An isoleucine sits on a helix near the N-terminus of a DUF3293 domain-containing protein from Nitrosomonas, and a modelled nanobody gathers several side chains around it. That protein is the target here. All structures and binding effects that follow are computed, not measured, and may be mistaken.

Target sequence: MTSKLPEILVAQYRLADYRVGSGTDAFIMHIDRYSAPMNKLMTAKQVSNAAIITAYNPLGRRQSAQNNREAHVTLQGALDRRAVCLIESTNLDPAGTWPDETGFCVLGVRFETVCALGLRFRQNAIVWIHNDAVPRLHLLR

Starting nanobody, numbered sequentially rather than by an antibody scheme: QVQLVESGGGLVQAGGSLRLSCAASGSIFSKYISGWYRQAPGKQRELVAAINRAGRTEYADSVKGRFTLSRDNAKNTVYLQMNSLKPEDTAVYYCNVLAGGLYWGQGTQVTVSS

Co-folded model of the target and the binder:
Amino acid sequence: MTSKLPEILVAQYRLADYRVGSGTDAFIMHIDRYSAPMNKLMTAKQVSNAAIITAYNPLGRRQSAQNNREAHVTLQGALDRRAVCLIESTNLDPAGTWPDETGFCVLGVRFETVCALGLRFRQNAIVWIHNDAVPRLHLLR
Amino acid sequence: QVQLVESGGGLVQAGGSLRLSCAASGSIFSKYISGWYRQAPGKQRELVAAINRAGRTEYADSVKGRFTLSRDNAKNTVYLQMNSLKPEDTAVYYCNVLAGGLYWGQGTQVTVSS
Repeated sequence: MTSKLPEILVAQYRLADYRVGSGTDAFIMHIDRYSAPMNKLMTAKQVSNAAIITAYNPLGRRQSAQNNREAHVTLQGALDRRAVCLIESTNLDPAGTWPDETGFCVLGVRFETVCALGLRFRQNAIVWIHNDAVPRLHLLR
Repeated sequence: QVQLVESGGGLVQAGGSLRLSCAASGSIFSKYISGWYRQAPGKQRELVAAINRAGRTEYADSVKGRFTLSRDNAKNTVYLQMNSLKPEDTAVYYCNVLAGGLYWGQGTQVTVSS
């Protein structure tokens, strides 16, 4: 069954900048493009997978900054119990639909677990990074 | 509230070129023009090209290498340059804004004769 999301919204997810970390050590990933810094990070942490997941703006619908922050903290708690490494991330929305969405780059959590958390937080998509260090968009709807 | 105006359509022979323009009401909304769709008679609407605020683009496979999407911030306008047009490109072309919702213009007809 094909996704029910509008094609333009999915295209904008593919075009977004996915920033991992902050400061001088931060790096940006793009969907379907090899990420040397992600490969280095996964190698250093001895994991074969990573993901980008956010709790911001469920169903792609803008909500208050307070609600986003509360959801972010809740998601962090769930991920802290499971992840090898957890780094804050920012999805830079160059389409201008939304403010930047804060989330997490999570290393060493199973695909099914990341998908279940994405669904619990009513997200449209996650980013999945396999051992090839290529981020891929995974639609949850 | 958001109004979109597509222009530049017309009749052209196969192999020809057209340049479509899309403008939004108010300059602030021009940054949210996010792509072009087309709809041929009897077919579903399909995404042709997408552009983000940084100017990064992607294209449907059927138009890659022939169509170019660009943004002119000085004119608050998004352009779809269509080269090497084929009869199968005949459709009504719509631009869109993605800003909290998905908004469409009235469309502009492109007809490519053989």

The isoleucine is target Ile8, contacted by nanobody Ser34, Tyr37, Leu47, Leu98 and Leu102. Nearby, the nanobody's CDR2 loop meets target Arg14 and Leu15. Every substitution is made in the nanobody, and each mutant is compared with the template, the best design so far.

The first mutant has isoleucine in place of Leu102, a CDR3 residue lying against target Ile8. It ranks far lower, and no reliable pose emerges. Moving the side-chain branch closer to the backbone may be awkward in this setting, but there are no contacts to show it.

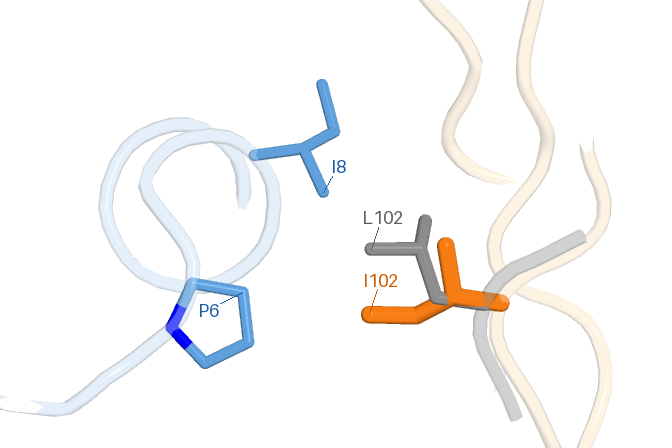
Isoleucine at 102, overlaid on the template's pose near target Pro6 and Ile8, with the old side chain gray, the new orange and target residues blue. The close-ups each come from a single predicted structure, whose polar contacts are dashed; the discussion ignores those that don't recur across predictions.

Glutamine in place of Ser34 alters a CDR1 residue that touches target Ile8 and makes a backbone hydrogen bond to target Gln12. This mutant comes out ahead in the prediction and becomes the template. The glutamine only grazes Ile8, but neighbouring nanobody Ile33 now packs against target Ile8, Ala11 and Gln12, while nanobody Leu47 and Ile51 lose contacts. The benefit probably lies in a resettled loop.

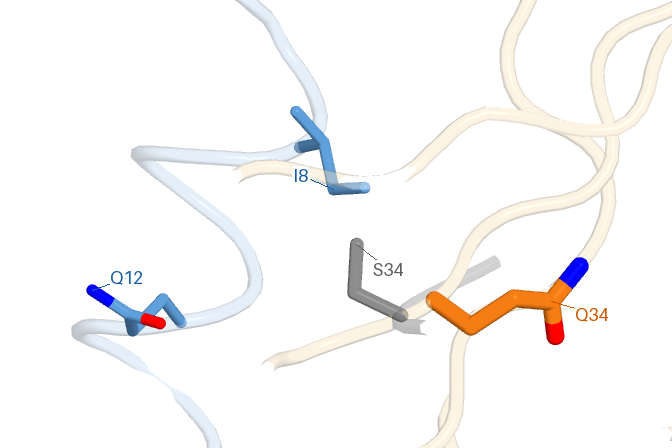
Glutamine at 34, with target Ile8 and Gln12.

Threonine in place of that Ile33 comes next, with glycine for Ala54, which has no steady contact, and isoleucine for Leu102, now against target Pro6. The result is a much poorer predicted binder. Ile102 reaches both Pro6 and Ile8 of the target, but Thr33 keeps only Ile8. Lost packing and a more flexible CDR2 could both contribute.

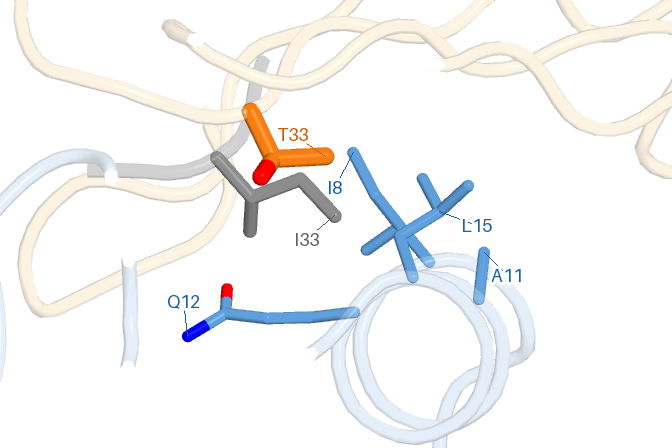
Threonine at 33, with target Ile8, Ala11, Gln12 and Leu15.

The same three positions then receive histidine for the helix-packing Ile33, leucine for the noncontacting Ala54 and serine for Leu102 beside target Pro6. This combination falls far behind in the prediction, with no dependable placement. Two nonpolar contact residues become more polar at once, which may be the cost.

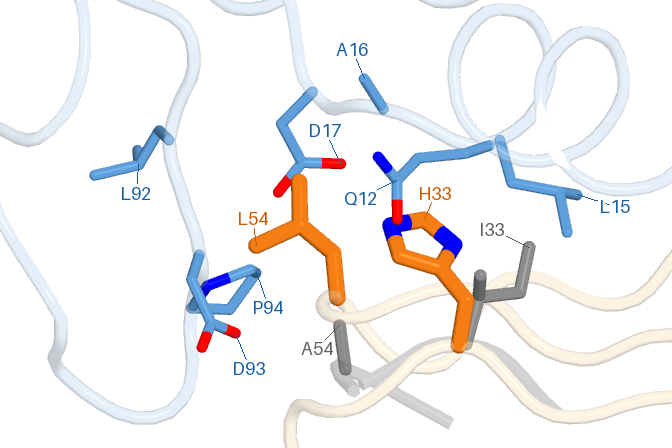
His33 and Leu54 on the template's pose, near target Gln12, Leu15 and Asp93.

Threonine in place of Ile33, alone this time, probes the packing on target Ile8, Ala11 and Gln12. The mutant ranks lower. Threonine keeps Ile8 and hydrogen-bonds to Gln12, but Ala11 is released, and nanobody Arg56 stops packing on target Leu15. In this template the new bond apparently does not repay the lost nonpolar contact.

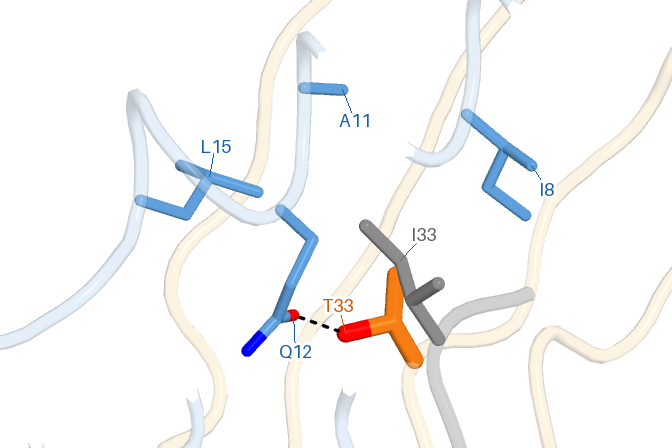
Threonine at 33 beside target Ile8, Ala11, Gln12 and Leu15.

Another mutant has glycine in place of Ile33, serine for Gly35, which skims target Ile8, and valine for Arg53, a CDR2 residue salt-bridged to target Asp93 and Asp100. It is expected to be a far weaker binder, and its position is uncertain. Removing both helix packing and the charge pairs is a plausible cause.

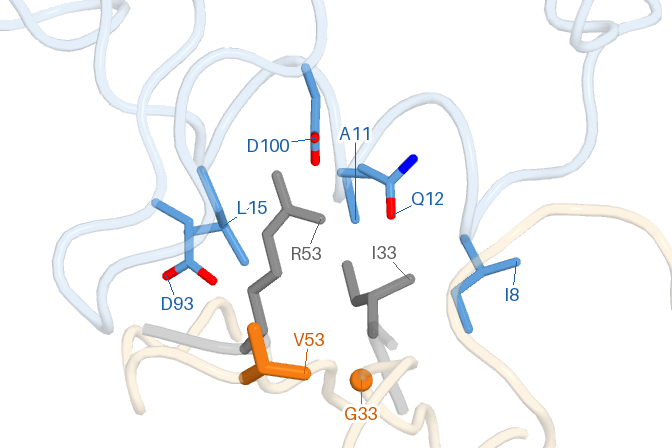
Val53 and Gly33 on the template's pose, near target Ile8, Asp93 and Asp100.

Lysine in place of Arg56 changes a residue that hydrogen-bonds to the backbone of target Leu15 and pairs with target Asp17. With it come tyrosine for Asn96, at the edge of target Ile8, and tryptophan for Leu102, on target Pro6. The mutant ranks much lower and finds no convincing pose. Two large rings in CDR3 may crowd the start of the helix.

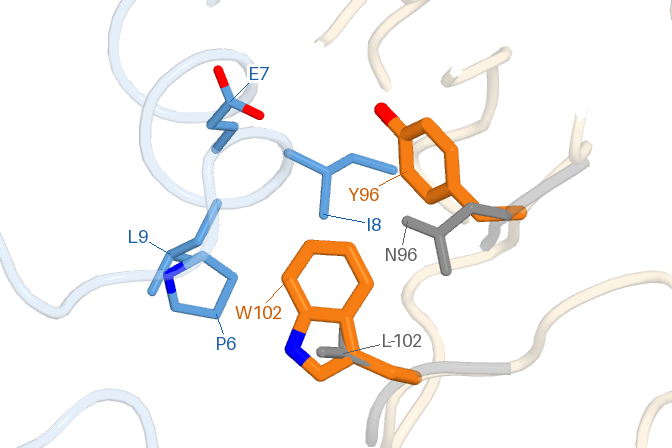
Trp102 and Tyr96 on the template's pose, near target Pro6, Glu7, Ile8 and Leu9.

Serine in place of Gln34 and valine in place of Asn96 alter two residues that only brush target Ile8, while glutamate replaces Leu102 on target Pro6. This is a better predicted binder, and all three substitutions enter the template. Val96 packs against Ile8 and Glu102 still meets Pro6, although nanobody Arg56 loses its salt bridge to target Asp17. A compact nonpolar valine suits an isoleucine partner, but its share of the gain is not isolated.

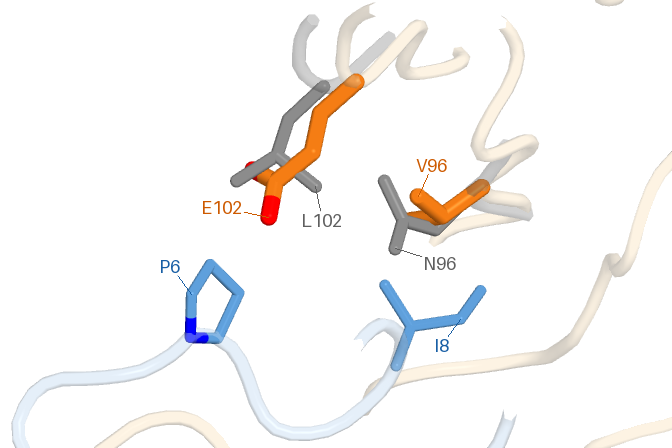
Glu102 and Val96, with target Pro6 and Ile8.

Valine in place of Tyr32, which lightly touches target Ala95 and Thr97, is combined with valine for Thr57, at the fringe of target Leu15, and histidine for Glu102, on target Pro6. The mutant comes out behind in the prediction. Val32 meets target Gly96 and His102 adds target Ile8, yet nanobody Ile33 loses all its packing on the helix. That shift may outweigh the contacts gained.

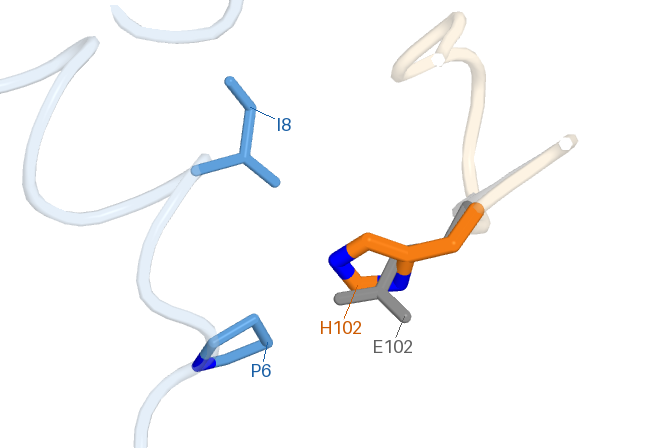
Histidine at 102, with target Pro6 and Ile8.

Histidine in place of the lightly engaged Tyr32 is next, with glycine for Arg56, which contacts target Leu15 and His30, and methionine for Leu98, which rests on target Ile8 and Leu9. The prediction is for a weaker binder. Met98 extends to target Gln12, but His32 has no steady partner, Gly56 loses the hydrogen bond to Leu15, and nanobody Val96 leaves Ile8. The losses on both sides of the interface likely dominate.

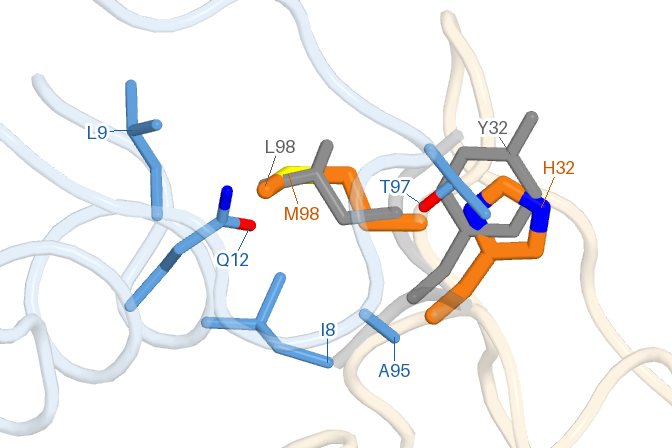
Met98 and His32, with target Ile8, Leu9, Gln12, Ala95 and Thr97.

Serine in place of Leu98 tests that CDR3 contact with target Ile8 and Leu9 by itself. It ranks lower. Serine still touches Ile8 but no longer reaches Leu9, suggesting that this greasy pair needs a longer nonpolar side chain.

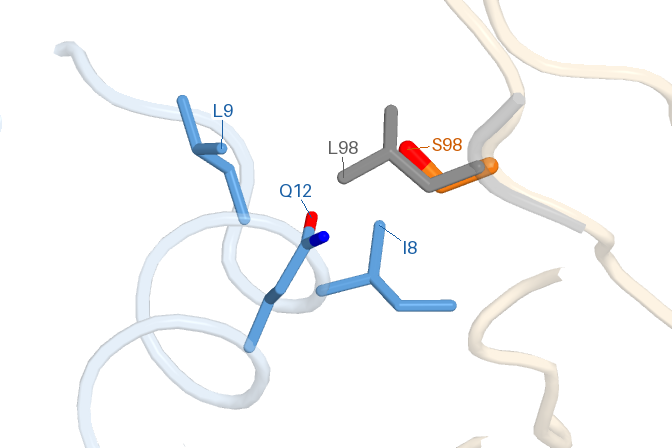
Serine at 98, with target Ile8, Leu9 and Gln12.

Serine in place of Glu58 changes a CDR2 residue that packs on target Ala11 and Leu15 and forms a salt bridge with target Arg14. The mutant comes out about level in the prediction, and the template stays. Ser58 retains only Leu15, while nanobody Arg56 regains target Asp17. One charge pair may offset the other, or the Arg14 bridge may simply be worth little, as is common near water.

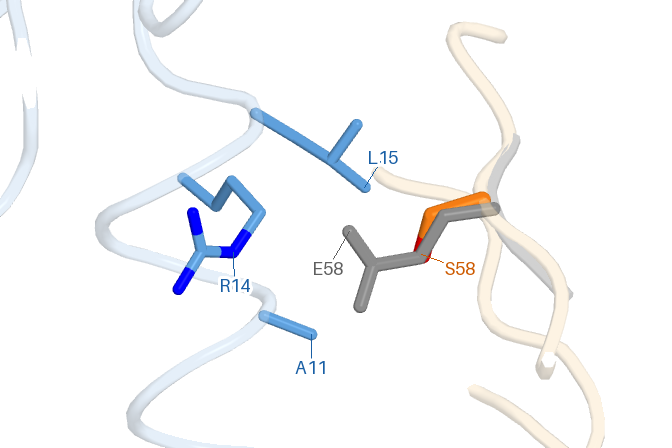
Serine at 58, with target Ala11, Arg14 and Leu15.

Leucine in place of Asn52 alters a CDR2 residue that lies against target Leu15 and hydrogen-bonds to its backbone. Methionine also replaces Lys31, in faint contact with target Ala95, and aspartate replaces Glu102, on target Pro6. This is a far poorer predicted binder, with no trustworthy pose. Leucine's side chain cannot make the asparagine's hydrogen bond, one possible explanation.

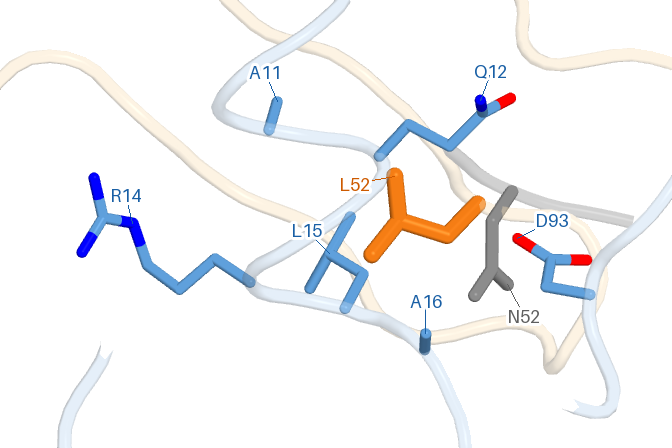
Leu52 on the template's pose, near target Gln12, Leu15 and Ala16.

Phenylalanine in place of Tyr32, near target Thr97, accompanies methionine for Val96, on target Ile8, and valine for Leu98, on target Ile8 and Leu9. The mutant ranks far lower. Phe32 packs on Thr97 and both new CDR3 residues touch Ile8, but Leu9 is released and framework Tyr37 loses its packing on target Glu7 and Ile8. Shape appears to matter here as well as nonpolar character.

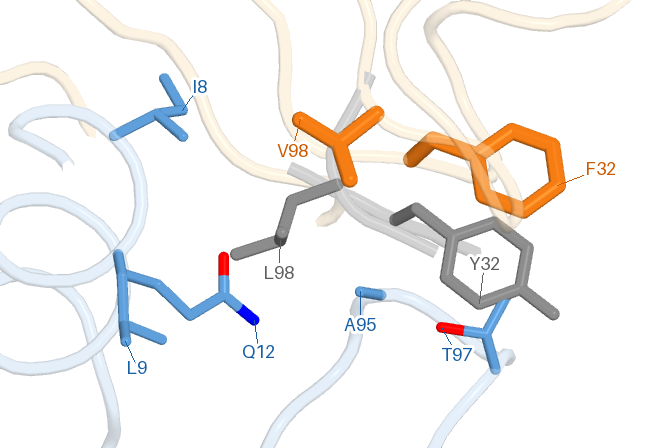
Val98 and Phe32, with target Ile8, Leu9, Gln12, Ala95 and Thr97.

Threonine in place of the helix-packing Ile33 is now paired with arginine for Gly101, which has no steady contact, and isoleucine for Glu102, on target Pro6. The mutant is expected to be a stronger binder and becomes the template. Thr33 touches target Ile8 and hydrogen-bonds to target Gln12, Ile102 covers Pro6 and Ile8, and Arg101 finds no lasting partner. Nanobody Leu47 gains Ile8 and Leu98 gains Gln12.

Thr33 and Ile102 each ranked lower alone in earlier templates, and far lower together alongside Gly54. Their value evidently depends on their surroundings, which now include Val96 and Arg101, though the contacts do not fully explain the reversal.

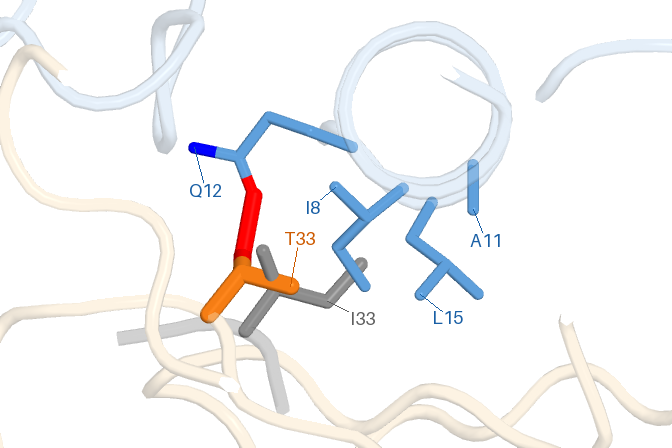
Threonine at 33 among target Ile8, Ala11, Gln12 and Leu15.

Asparagine in place of Lys31, which now lies on target Trp98, comes with leucine for Ala99, grazing target Gly96, and valine for Ile102, on target Pro6 and Ile8. The prediction puts this mutant behind. Asn31 and Leu99 engage the target loop around Thr97, but Val102 loses Pro6 and nanobody Arg53 parts from target Asp93. The new loop contacts seem a poor exchange.

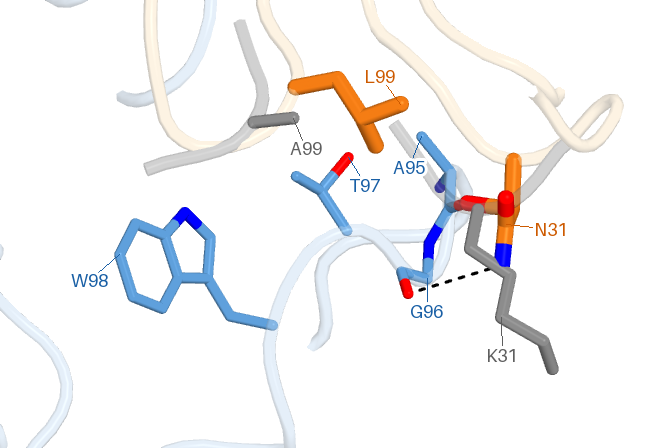
Asn31 and Leu99, with target Ala95, Gly96, Thr97 and Trp98.

Tryptophan in place of Ala50, which just reaches target Ile8, Ala11 and Leu15, is joined by histidine for Asn52, bonded to target Leu15, and tyrosine for Glu58, paired with target Arg14. Predicted binding is much weaker, and no clear pose forms. Three rings may be more than the space between CDR2 and the helix allows.

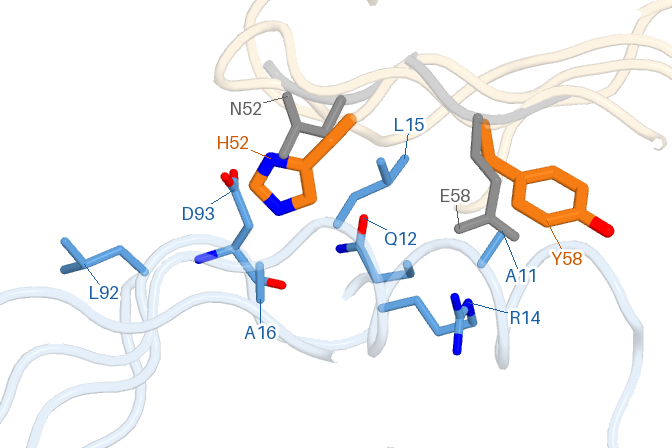
His52 and Tyr58 on the template's pose, near target Ala11, Arg14 and Leu15.

Proline in place of Asn52 again alters the partner of target Leu15, with lysine for Arg53, bridged to target Asp93 and Asp100, and leucine for Thr57, marginally touching Leu15. The mutant ranks far lower, without a settled placement. Proline cannot donate a hydrogen bond, and lysine may span two carboxylates less well than arginine.

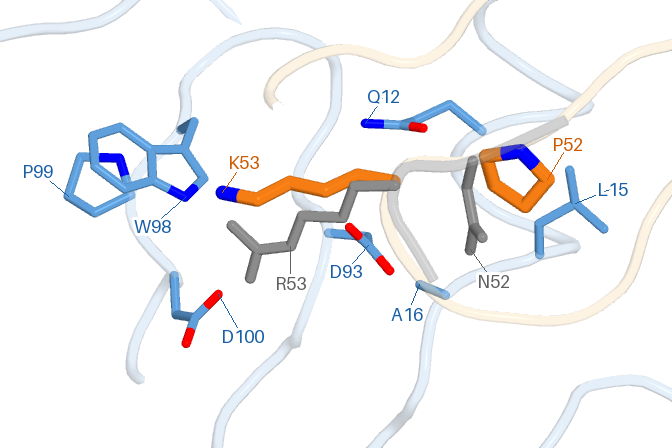
Lys53 and Pro52 on the template's pose, near target Leu15, Asp93 and Asp100.

The best design overall is the last template, which differs from the start by Thr33, Val96, Arg101 and Ile102. It is a far better predicted binder than the starting nanobody, and its interface is modelled with confidence.

Final sequence: QVQLVESGGGLVQAGGSLRLSCAASGSIFSKYTSGWYRQAPGKQRELVAAINRAGRTEYADSVKGRFTLSRDNAKNTVYLQMNSLKPEDTAVYYCVVLAGRIYWGQGTQVTVSS

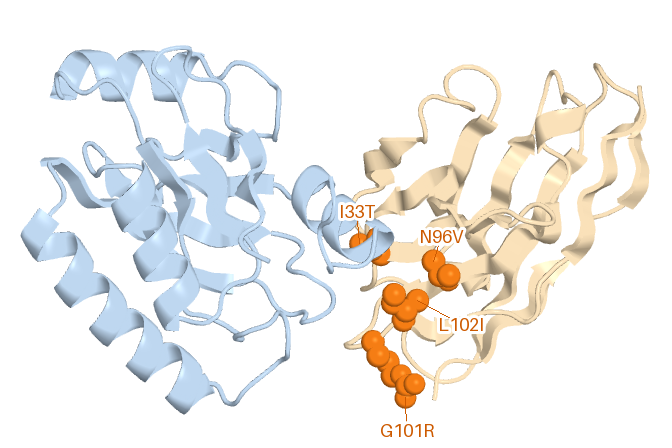
The final complex, with the target pale blue, the nanobody pale orange and side chains that differ from the start as orange spheres.

The predictions favor a close-fitting, largely nonpolar pocket around target Ile8, built from nanobody Tyr37, Leu47, Val96, Leu98 and Ile102. Position 98 does best with a leucine that also reaches target Leu9. Position 33 needs to rest on the helix, and whether isoleucine or a threonine bonded to target Gln12 serves better depends on its neighbours, as does the choice at 102.

The favored designs also keep nanobody Asn52 and Arg56 hydrogen-bonded to the backbone of target Leu15, and Arg53 paired with target Asp93 and Asp100, although these positions were changed only in combination with others. The salt bridge from nanobody Glu58 to target Arg14 appears dispensable. The predictions argue against shortening Leu98, loading CDR2 or CDR3 with bulky rings, and gaining peripheral contacts at the expense of packing on the helix.